Substitutions in an antibody Fv against an ACT domain-containing protein

The target was an ACT domain-containing protein: MQEFNVSLADKPGELAEVASAVGENGINILGCVGMGRSSASVTMVTDDEEATAKVLKDMGRDFEANELLLTTLSNEPGALAKMATKLSDAGINIISFYIMKMEMDAADVALTTDNPEKTKEILGI

The starting Fv, numbered sequentially along each chain, was: VH: EVQLQQSGPELVKPGASVKISCKASGYDFTLFKFNWVKQSHGKNLEWIGLIIPFIGYTRYNQKFKGKATLTVDKSSRTAYMELLSLTSEDSAVYYCARSEISRSRADVWGAGTTVTVSS VL: DIQMTQTTSSLSASLGDRVTISCRASQDINEFLHWYQQKPDGTVNLLIFYANKLQSGVPSRFSGSGSGTDYSLTISNLEQEDIATYFCQQVHSNSYTFGGGTKLEIK

A model of the two together, with the target as the first chain:
């Protein structure tokens, strides 16, 4: 599963243009973060990564695709800190993190790291 | 081995409902979504909809809204489809099929469940 | 809905033949098309995805091509196990649709 990081020009309508092109091709965005601080970008997760890559390439957009890992945390204080500590102790950096679904006793989460294979091993995923 | 085990044949009366199941085994259930497909008279395939258990998302072919309801039981790794207000037009073989959450292609299919609606 | 048309409903060929199965979309589907094989016992296999990409474990005698509205599946060197019905499916819209199927028989 992949996360797409798409470079945007720092002007109005950039996110709308990307989101519209993705949607017009029958692709649903499952998670999305737009960032416009130091450089403009959108990070997104979709239900069709191969079609997403083709749409972005056809638009001439600069993007990166990174392996996205899915796991479940308890919905209790300190659950994220515990996971982050396990990865930090192994020398792994978390690059991005999303709550995909929040339930009473659990949160279904997605993350990217600088070492996906070792992350899978440590998290048992 | 990767398997989708579907429930057995159903013989039902018009106006009733039926709930058929699709049990997943041999893979990480949370990385996949379930498609449901109707095959009428051994020929035409129709996509009914899909469910993504990990995020609780469903999407339906407009034709089947109000006819089909897709649910999942994560603990038993089982997807369900309920068909309501059955008519003879609902007699068919119904398939479940998995796709990775981030992909559209269905790489593993169940064996199908025959539903027969007879008066 | 995007209509998918397989004009040939039944096709008869000999072992070793090269056969081509056609599929046409009612609008441009940008190569967002998959091919499935349904064996006589009802078993369904994915063959080709995104018009021309071969699924892992599928023999290389299967290939796909096309763009826009016109797509085809080619089977070179036909074998007995290739007796099946072949379906195209578009995945360009939110509501996926299948072609009507092409039944392949061996003479």
């Amino acid at each position: 599963m992949q996360e797409f990081n798409v470079s945007l020009a720092d002007k109005p309508g950039e996110l709308a243009e990307v989101a519209s092109a993705v949607g017009e091709n029958g692709i649903n965005i499952l998670g999305c973060v737009g960032m416009g601080r130091s450089s403009a970008s959108v990070t997104m997760v979709t239900d069709d990564e191969e079609a997403t890559a083709k749409v972005l390439k056809d638009m001439g957009r600069d993007f990166e695709a990174n392996e996205l890992l899915l796991t479940t945390l308890s919905n209790e204080p300190g659950a994220l800190a515990k996971m982050a500590t396990k990865l930090s102790d192994a020398g792994i950096n978390i690059i991005s993190f999303y709550i995909m679904k929040m339930e009473m006793d659990a949160a279904d989460v997605a993350l990217t790291t600088d070492n996906p294979e070792k992350t899978k091993e440590i998290l048992g995923i | 081995e990767v398997q989708l085990q579907q429930s057995g044949p159903e013989l039902v009366k018009p106006g009733a409902s039926v709930k058929i199941s699709c049990k997943a085994s041999g893979y990480d259930f949370t990385l996949f979504k379930f498609n449901w497909v109707k095959q009428s008279h051994g020929k035409n395939l129709e996509w009914i909809g899909l469910i993504i258990p990990f995020i609780g998302y469903t999407r339906y072919n407009q034709k089947f809204k109000g006819k089909a309801t897709l649910t999942v039981d994560k603990s038993s790794r089982t997807a369900y489809m309920e068909l309501l207000s059955l008519t003879s037009e609902d007699s068919a073989v119904y398939y479940c099929a998995r796709s990775e959450i981030s992909r559209s292609r269905a790489d593993v299919w169940g064996a199908g469940t025959t539903v027969t609606v007879s008066s | 809905d995007i209509q998918m048309t397989q004009t040939t409903s039944s096709l008869s060929a000999s072992l070793g033949d090269r056969v081509t199965i056609s599929c046409r979309a009612s609008q441009d589907i940008n190569e967002f098309l998959h091919w499935y094989q349904q064996k006589p016992d009802g078993t369904v296999n994915l063959l080709i995805f995104y018009a021309n990409k071969l699924q892992s474990g599928v023999p290389s005698r299967f290939s796909g091509s096309g763009s826009g509205t016109d797509y085809s599946l080619t089977i070179s060197n036909l074998e007995q196990e290739d007796i099946a019905t072949y379906f195209c499916q578009q995945v360009h819209s939110n509501s996926y649709t299948f072609g009507g199927g092409t039944k392949l028989e061996i003479k």

All structures and changes in binding were computed, not measured in the lab.

Step 1 combined VH I52->P/G56->D with VL Y50->H. VH I52 rested against target L30, VH G56 grazed target K101, and VL Y50 hydrogen-bonded to target D48 while leaning on E50. The set seemed to diminish predicted affinity greatly. The variant could not be placed reliably on the target, so no single substitution could be blamed, and the starting design remained the parent.

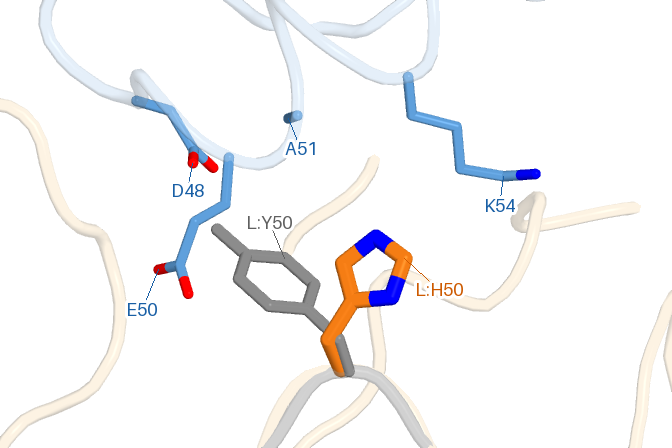
VL Y50->H is laid onto the parent's pose near target D48 and E50, with the old side chain gray, the new one orange and target residues blue. In every panel, a dashed line is a polar contact in that particular model; the discussion ignores those that don't recur across predictions.

Step 2 made VH S102->Y and VL N30->A/F49->Y/Y50->W. VH S102 hydrogen-bonded to target E49, VL N30 lay against target K54, VL F49 brushed target E50, and VL Y50 met target D48 and E50. Applied to this binder, the set was predicted to be highly detrimental to binding. No dependable pose emerged; the larger rings may have crowded the target's acidic stretch.

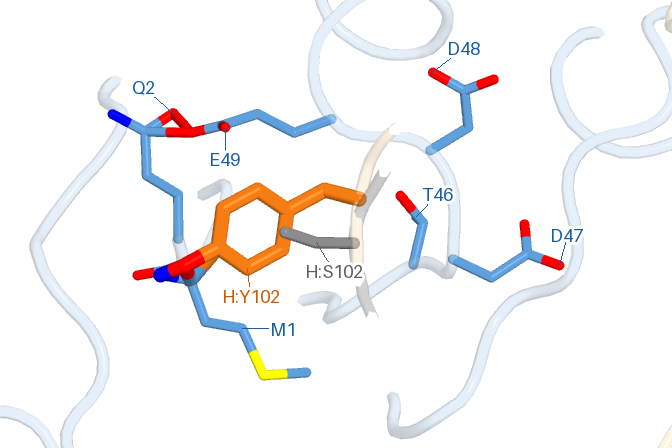
VH S102->Y is shown near target D47, D48 and E49.

Step 3 tried VL N30->H alone, at the contact with target K54. The variant was predicted to bind far less strongly than the parent. Its placement was uncertain, but this loss belonged to one substitution. Perhaps the bulkier imidazole fitted beside the lysine less well than a small amide.

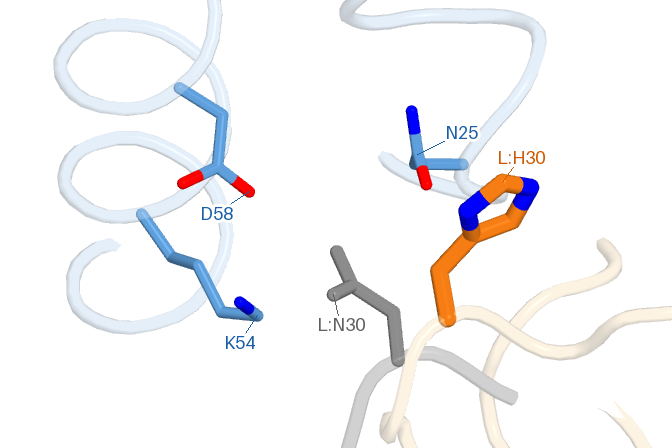
VL N30->H is shown with target N25, K54 and D58.

Step 4 made VH I55->V/Y57->L/R103->K. VH I55 touched target L30 and M100, VH Y57 skimmed target N28, and VH R103 had a backbone hydrogen bond to target D47 and salt bridges to E49 and E50. With these substitutions, the modelled binder held the target more tightly, and it became the parent. VH V55 kept target M100, VH L57 grazed target L30, and VH K103 kept only the backbone bond. VH K74 also lost its salt bridge to target E103, so the contacts did not explain the gain.

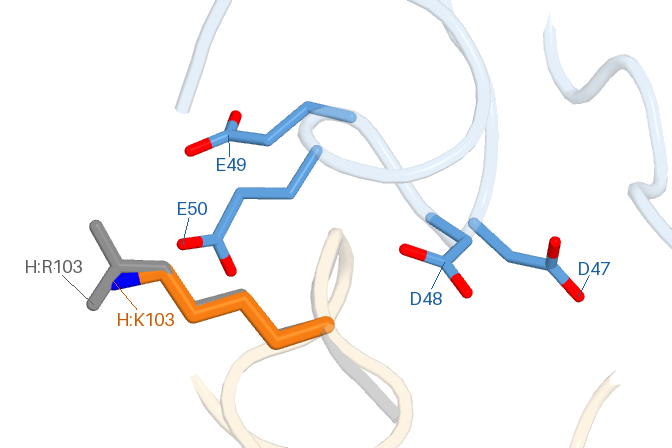
VH R103->K is shown beside target D47, E49 and E50.

Step 5 combined VH K33->H/R59->Y with VL Y50->S. VH K33 hydrogen-bonded to the backbone of target D47, VH R59 paired with that aspartate's charge, and VL Y50 contacted target D48, E50 and A51. Introducing the set brought a steep decline in predicted binding and left no trustworthy pose. Removing two positive charges beside an acidic loop was a plausible cause, as was losing the tyrosine.

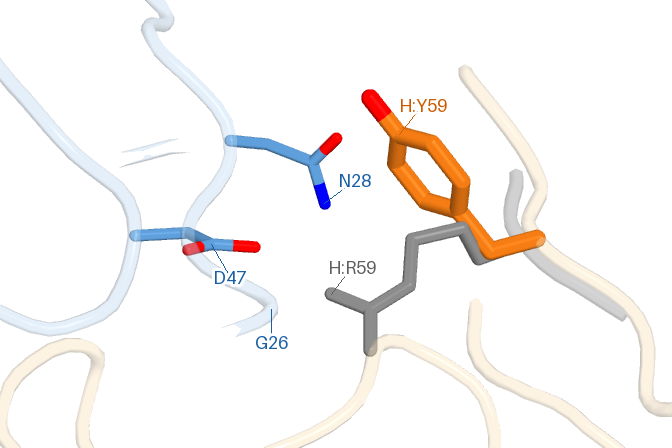
VH R59->Y is laid onto the parent's pose near target G26, N28 and D47.

Step 6 made VH L31->Q and VL E31->N/F32->P/H92->Y. VH L31 touched target L70, VL E31 brushed target K54, VL F32 sat against target N25, A51 and K54, and VL H92 hydrogen-bonded to target N25 and G26. Together the substitutions appeared to cut computed affinity sharply. The new contacts could not be established, though proline may have distorted the first VL binding loop while removing its aromatic ring.

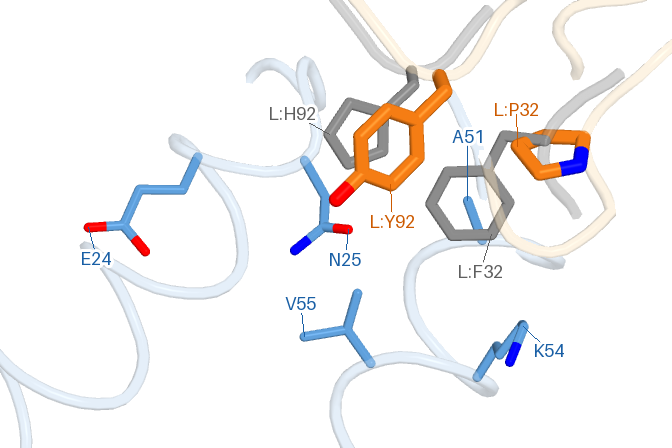
VL H92->Y and F32->P are shown near target N25, A51 and K54.

Step 7 joined VH R59->Y to VL F32->L/N94->P. VH R59 formed a salt bridge with target D47, VL F32 covered target N25, A51 and K54, and VL N94 lightly touched target G26 and N28. On this parent, the combination was predicted to harm binding severely. Without a reliable pose, the lost charge, lost ring and added proline all remained possible causes.

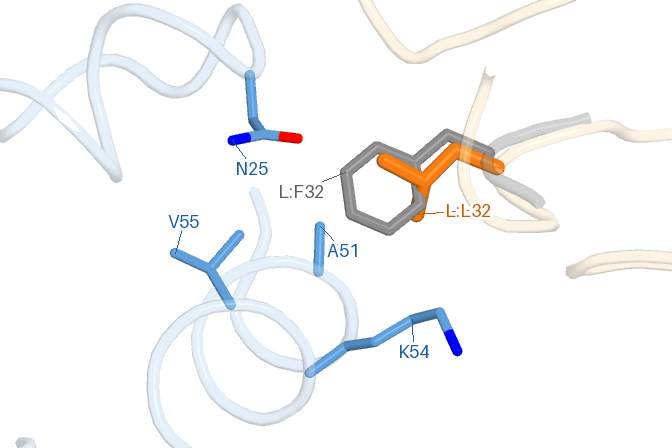
VL F32->L is shown among target N25, A51, K54 and V55.

Step 8 tried only VH L31->K, where leucine rested on target L70. The variant was expected to bind about as strongly as the parent, which was retained. Lysine only grazed target L70, suggesting that the leucine's closer contact contributed little here.

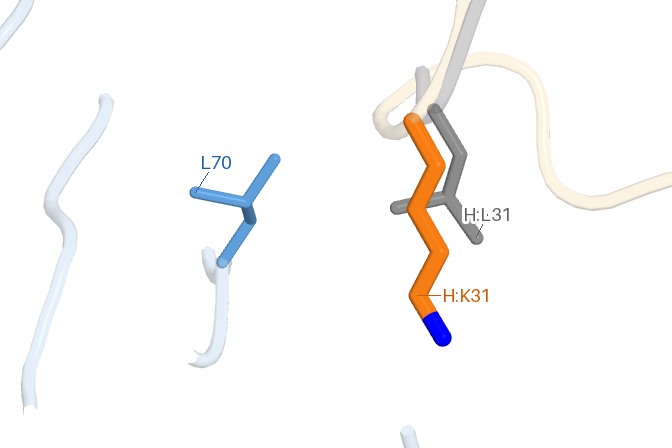
VH L31->K is shown beside target L70.

Step 9 made VH F32->D and VL S93->G/N94->K/Y96->S. VH F32 and VL Y96 had no persistent target contact, while VL S93 brushed target G26 and VL N94 brushed target G26 and N28. Once these were in place, the binder was predicted to bind more tightly, and all four were carried forward. Among the new residues, only VL G93 kept even a light contact. Elsewhere, VH K33 took over the salt bridge to target D47 from VH R59, which now hydrogen-bonded to target N28. VH V55 gained target L30, while VH F54 lost target T71 and V109. The benefit may therefore have come indirectly, through altered loop positions.

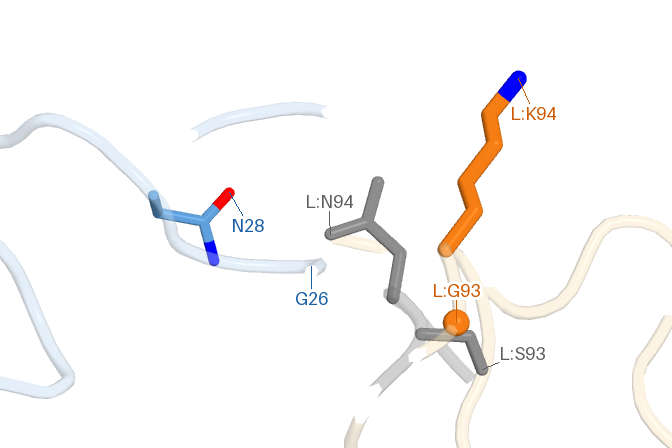
VL N94->K and S93->G are shown near target G26 and N28.

Step 10 made VH G56->Y/S104->N/R105->N. VH G56 skimmed target K101, VH S104 hydrogen-bonded to target D48, and VH R105 formed a salt bridge with target E50. The result was a decline in predicted binding. VH Y56 lay against target K101, but VH N104 touched target D48 without the hydrogen bond, and VH N105 made no lasting contact. VH V55 lost target L30, and VH K103 lost a salt bridge to target E49 present in this parent. Poorer pairing with the acidic stretch probably outweighed the added packing.

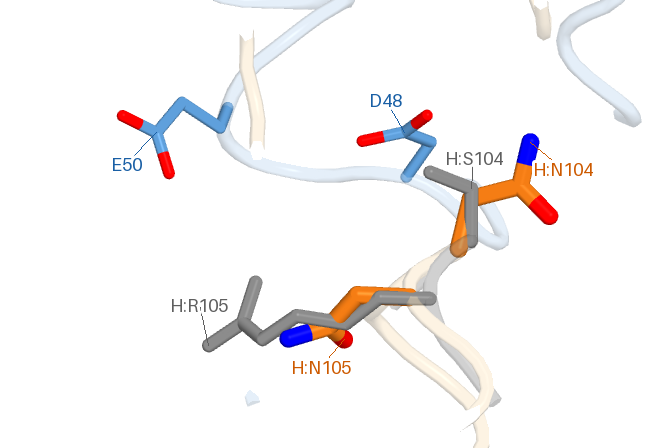
VH S104->N/R105->N is shown with target D48 and E50.

Step 11 returned to VH L31->K, with leucine still against target L70. The substitution seemed to enhance predicted affinity, and this variant became the parent. Lysine both lay along target L70 and hydrogen-bonded to its backbone, as a long hydrocarbon chain tipped with an amine can. The contrast with step 8 suggested that the step 9 substitutions, possibly the adjacent VH D32, had changed what this position could reach.

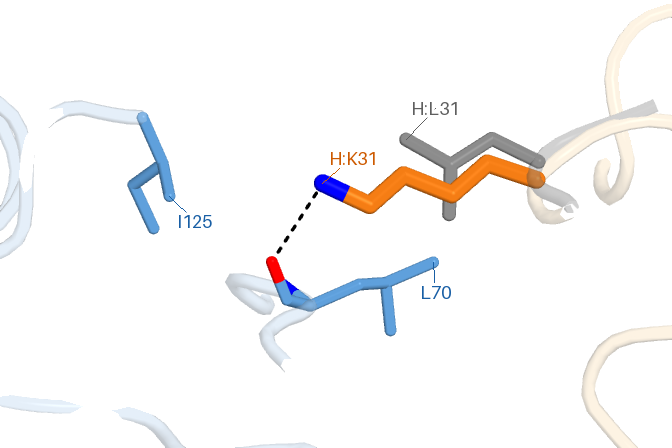
VH L31->K is shown with target L70 and I125.

Step 12 combined VH L57->V/S102->A with VL Y50->F. VH L57 grazed target N28 and L30, while VH S102 and VL Y50 hydrogen-bonded to target E49 and D48 respectively. Applied here, the set was predicted to be very detrimental to binding. VH A102 kept its backbone bond and VL F50 still leaned on target E50, but both hydroxyl bonds were gone. VH V57 lost contact, VH V55 and I101 left target L30, and VH R59 traded its hydrogen bond for a salt bridge to target D47. The missing hydroxyls, good partners for carboxylates, were a likely cause, though neither was tested alone.

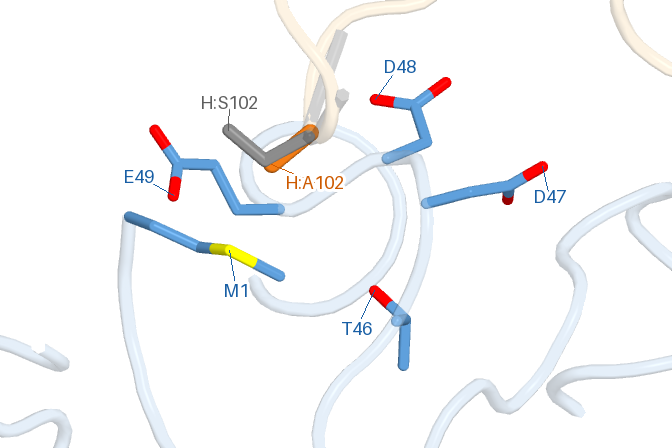
VH S102->A is shown near target D47, D48 and E49.

Step 13 made VH K31->Q/V55->I/S102->G/K103->R. VH K31 engaged target L70, VH V55 touched target L30 and M100, VH S102 bonded to target E49, and VH K103 held target D47 and E49. The variant was computed to bind far more weakly than the parent. Its pose was unresolved, although glycine may have loosened the third VH binding loop besides removing a hydroxyl.

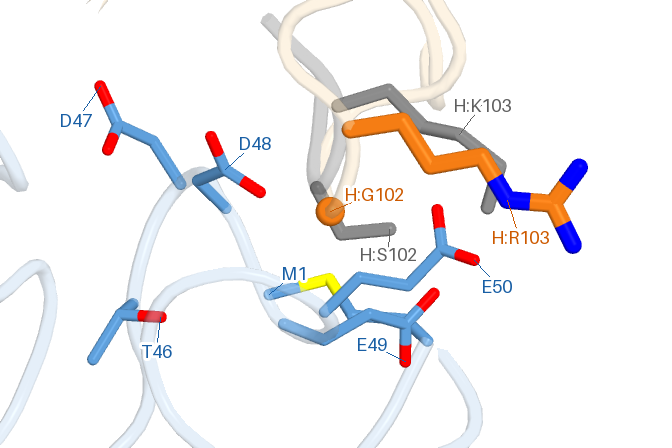
VH S102->G/K103->R is shown beside target D47, D48, E49 and E50.

Step 14 made VH K33->R/I101->F and VL F32->A/S96->P. VH K33 paired with target D47, VH I101 touched target M1, L30 and L70, VL F32 covered target N25, A51, K54 and V55, and VL S96 had no regular partner. With these changes, the modelled binder held the target much more loosely. Both new VH residues kept their partners, but VL A32 kept none. VH R59 and K103 also lost their hydrogen bonds to target N28 and D47. Losing the VL ring was a likely contributor, consistent with steps 6 and 7.

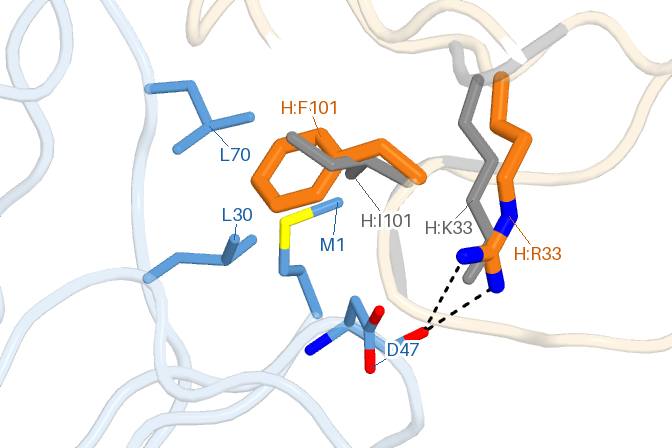
VH I101->F and K33->R are shown with target M1, L30, D47 and L70.

Step 15 restored three starting residues through VH V55->I/K103->R and VL G93->S. VH V55 touched target L30 and M100, VH K103 held target D47 and E49, and VL G93 brushed target G26. Introducing them lowered predicted binding. VH I55 and VL S93 kept those contacts, but VH R103 lacked the salt bridge to target E49. VH F54 lost target V109, and VL H92 no longer rested against target N25. Since arginine had formed that bridge in the starting design, the surrounding fit probably mattered more than charge alone.

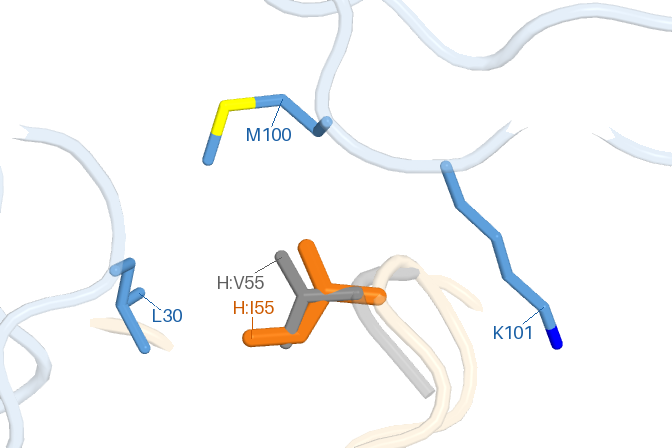
VH V55->I is shown near target L30, M100 and K101.

The best design came from step 11 and carried VH L31->K/F32->D/I55->V/Y57->L/R103->K and VL S93->G/N94->K/Y96->S. It was predicted to bind far better than the start, with moderate confidence in its interface.

Its sequence was: VH: EVQLQQSGPELVKPGASVKISCKASGYDFTKDKFNWVKQSHGKNLEWIGLIIPFVGLTRYNQKFKGKATLTVDKSSRTAYMELLSLTSEDSAVYYCARSEISKSRADVWGAGTTVTVSS VL: DIQMTQTTSSLSASLGDRVTISCRASQDINEFLHWYQQKPDGTVNLLIFYANKLQSGVPSRFSGSGSGTDYSLTISNLEQEDIATYFCQQVHGKSSTFGGGTKLEIK

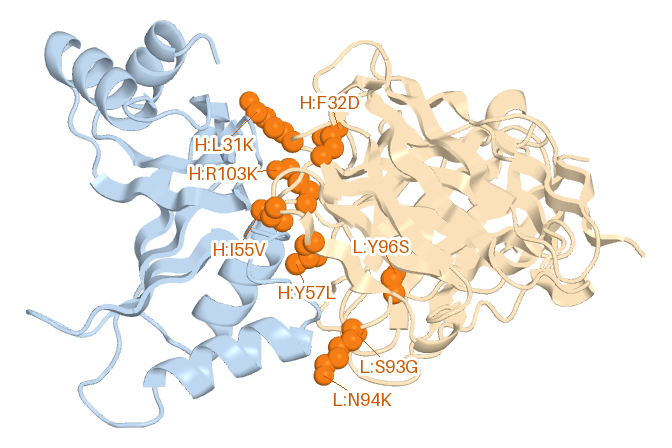
The final complex is shown with the target pale blue, the binder pale orange and side chains that differ from the start as orange spheres.

Overall, the predictions favored meeting the target's acidic stretch, D47 to E50, with positive charges at VH K33, K103 and R105 and hydroxyls at VH S102, VH S104 and VL Y50. They favored hydrophobic VH F54, V55 and I101 against the target patch around L30, L70 and M100, and aromatic VL F32 against the target's helices. Polar VH R59, VL N30 and VL H92 supplied further hydrogen bonds, and framework VH K74 paired with target E103 and D108. Lysine at VH 31 was the only individually isolated gain, and it depended on its background. The predictions disfavored histidine at VL 30 and, though only within combined substitutions, stripping those charges or hydroxyls or removing the ring at VL 32.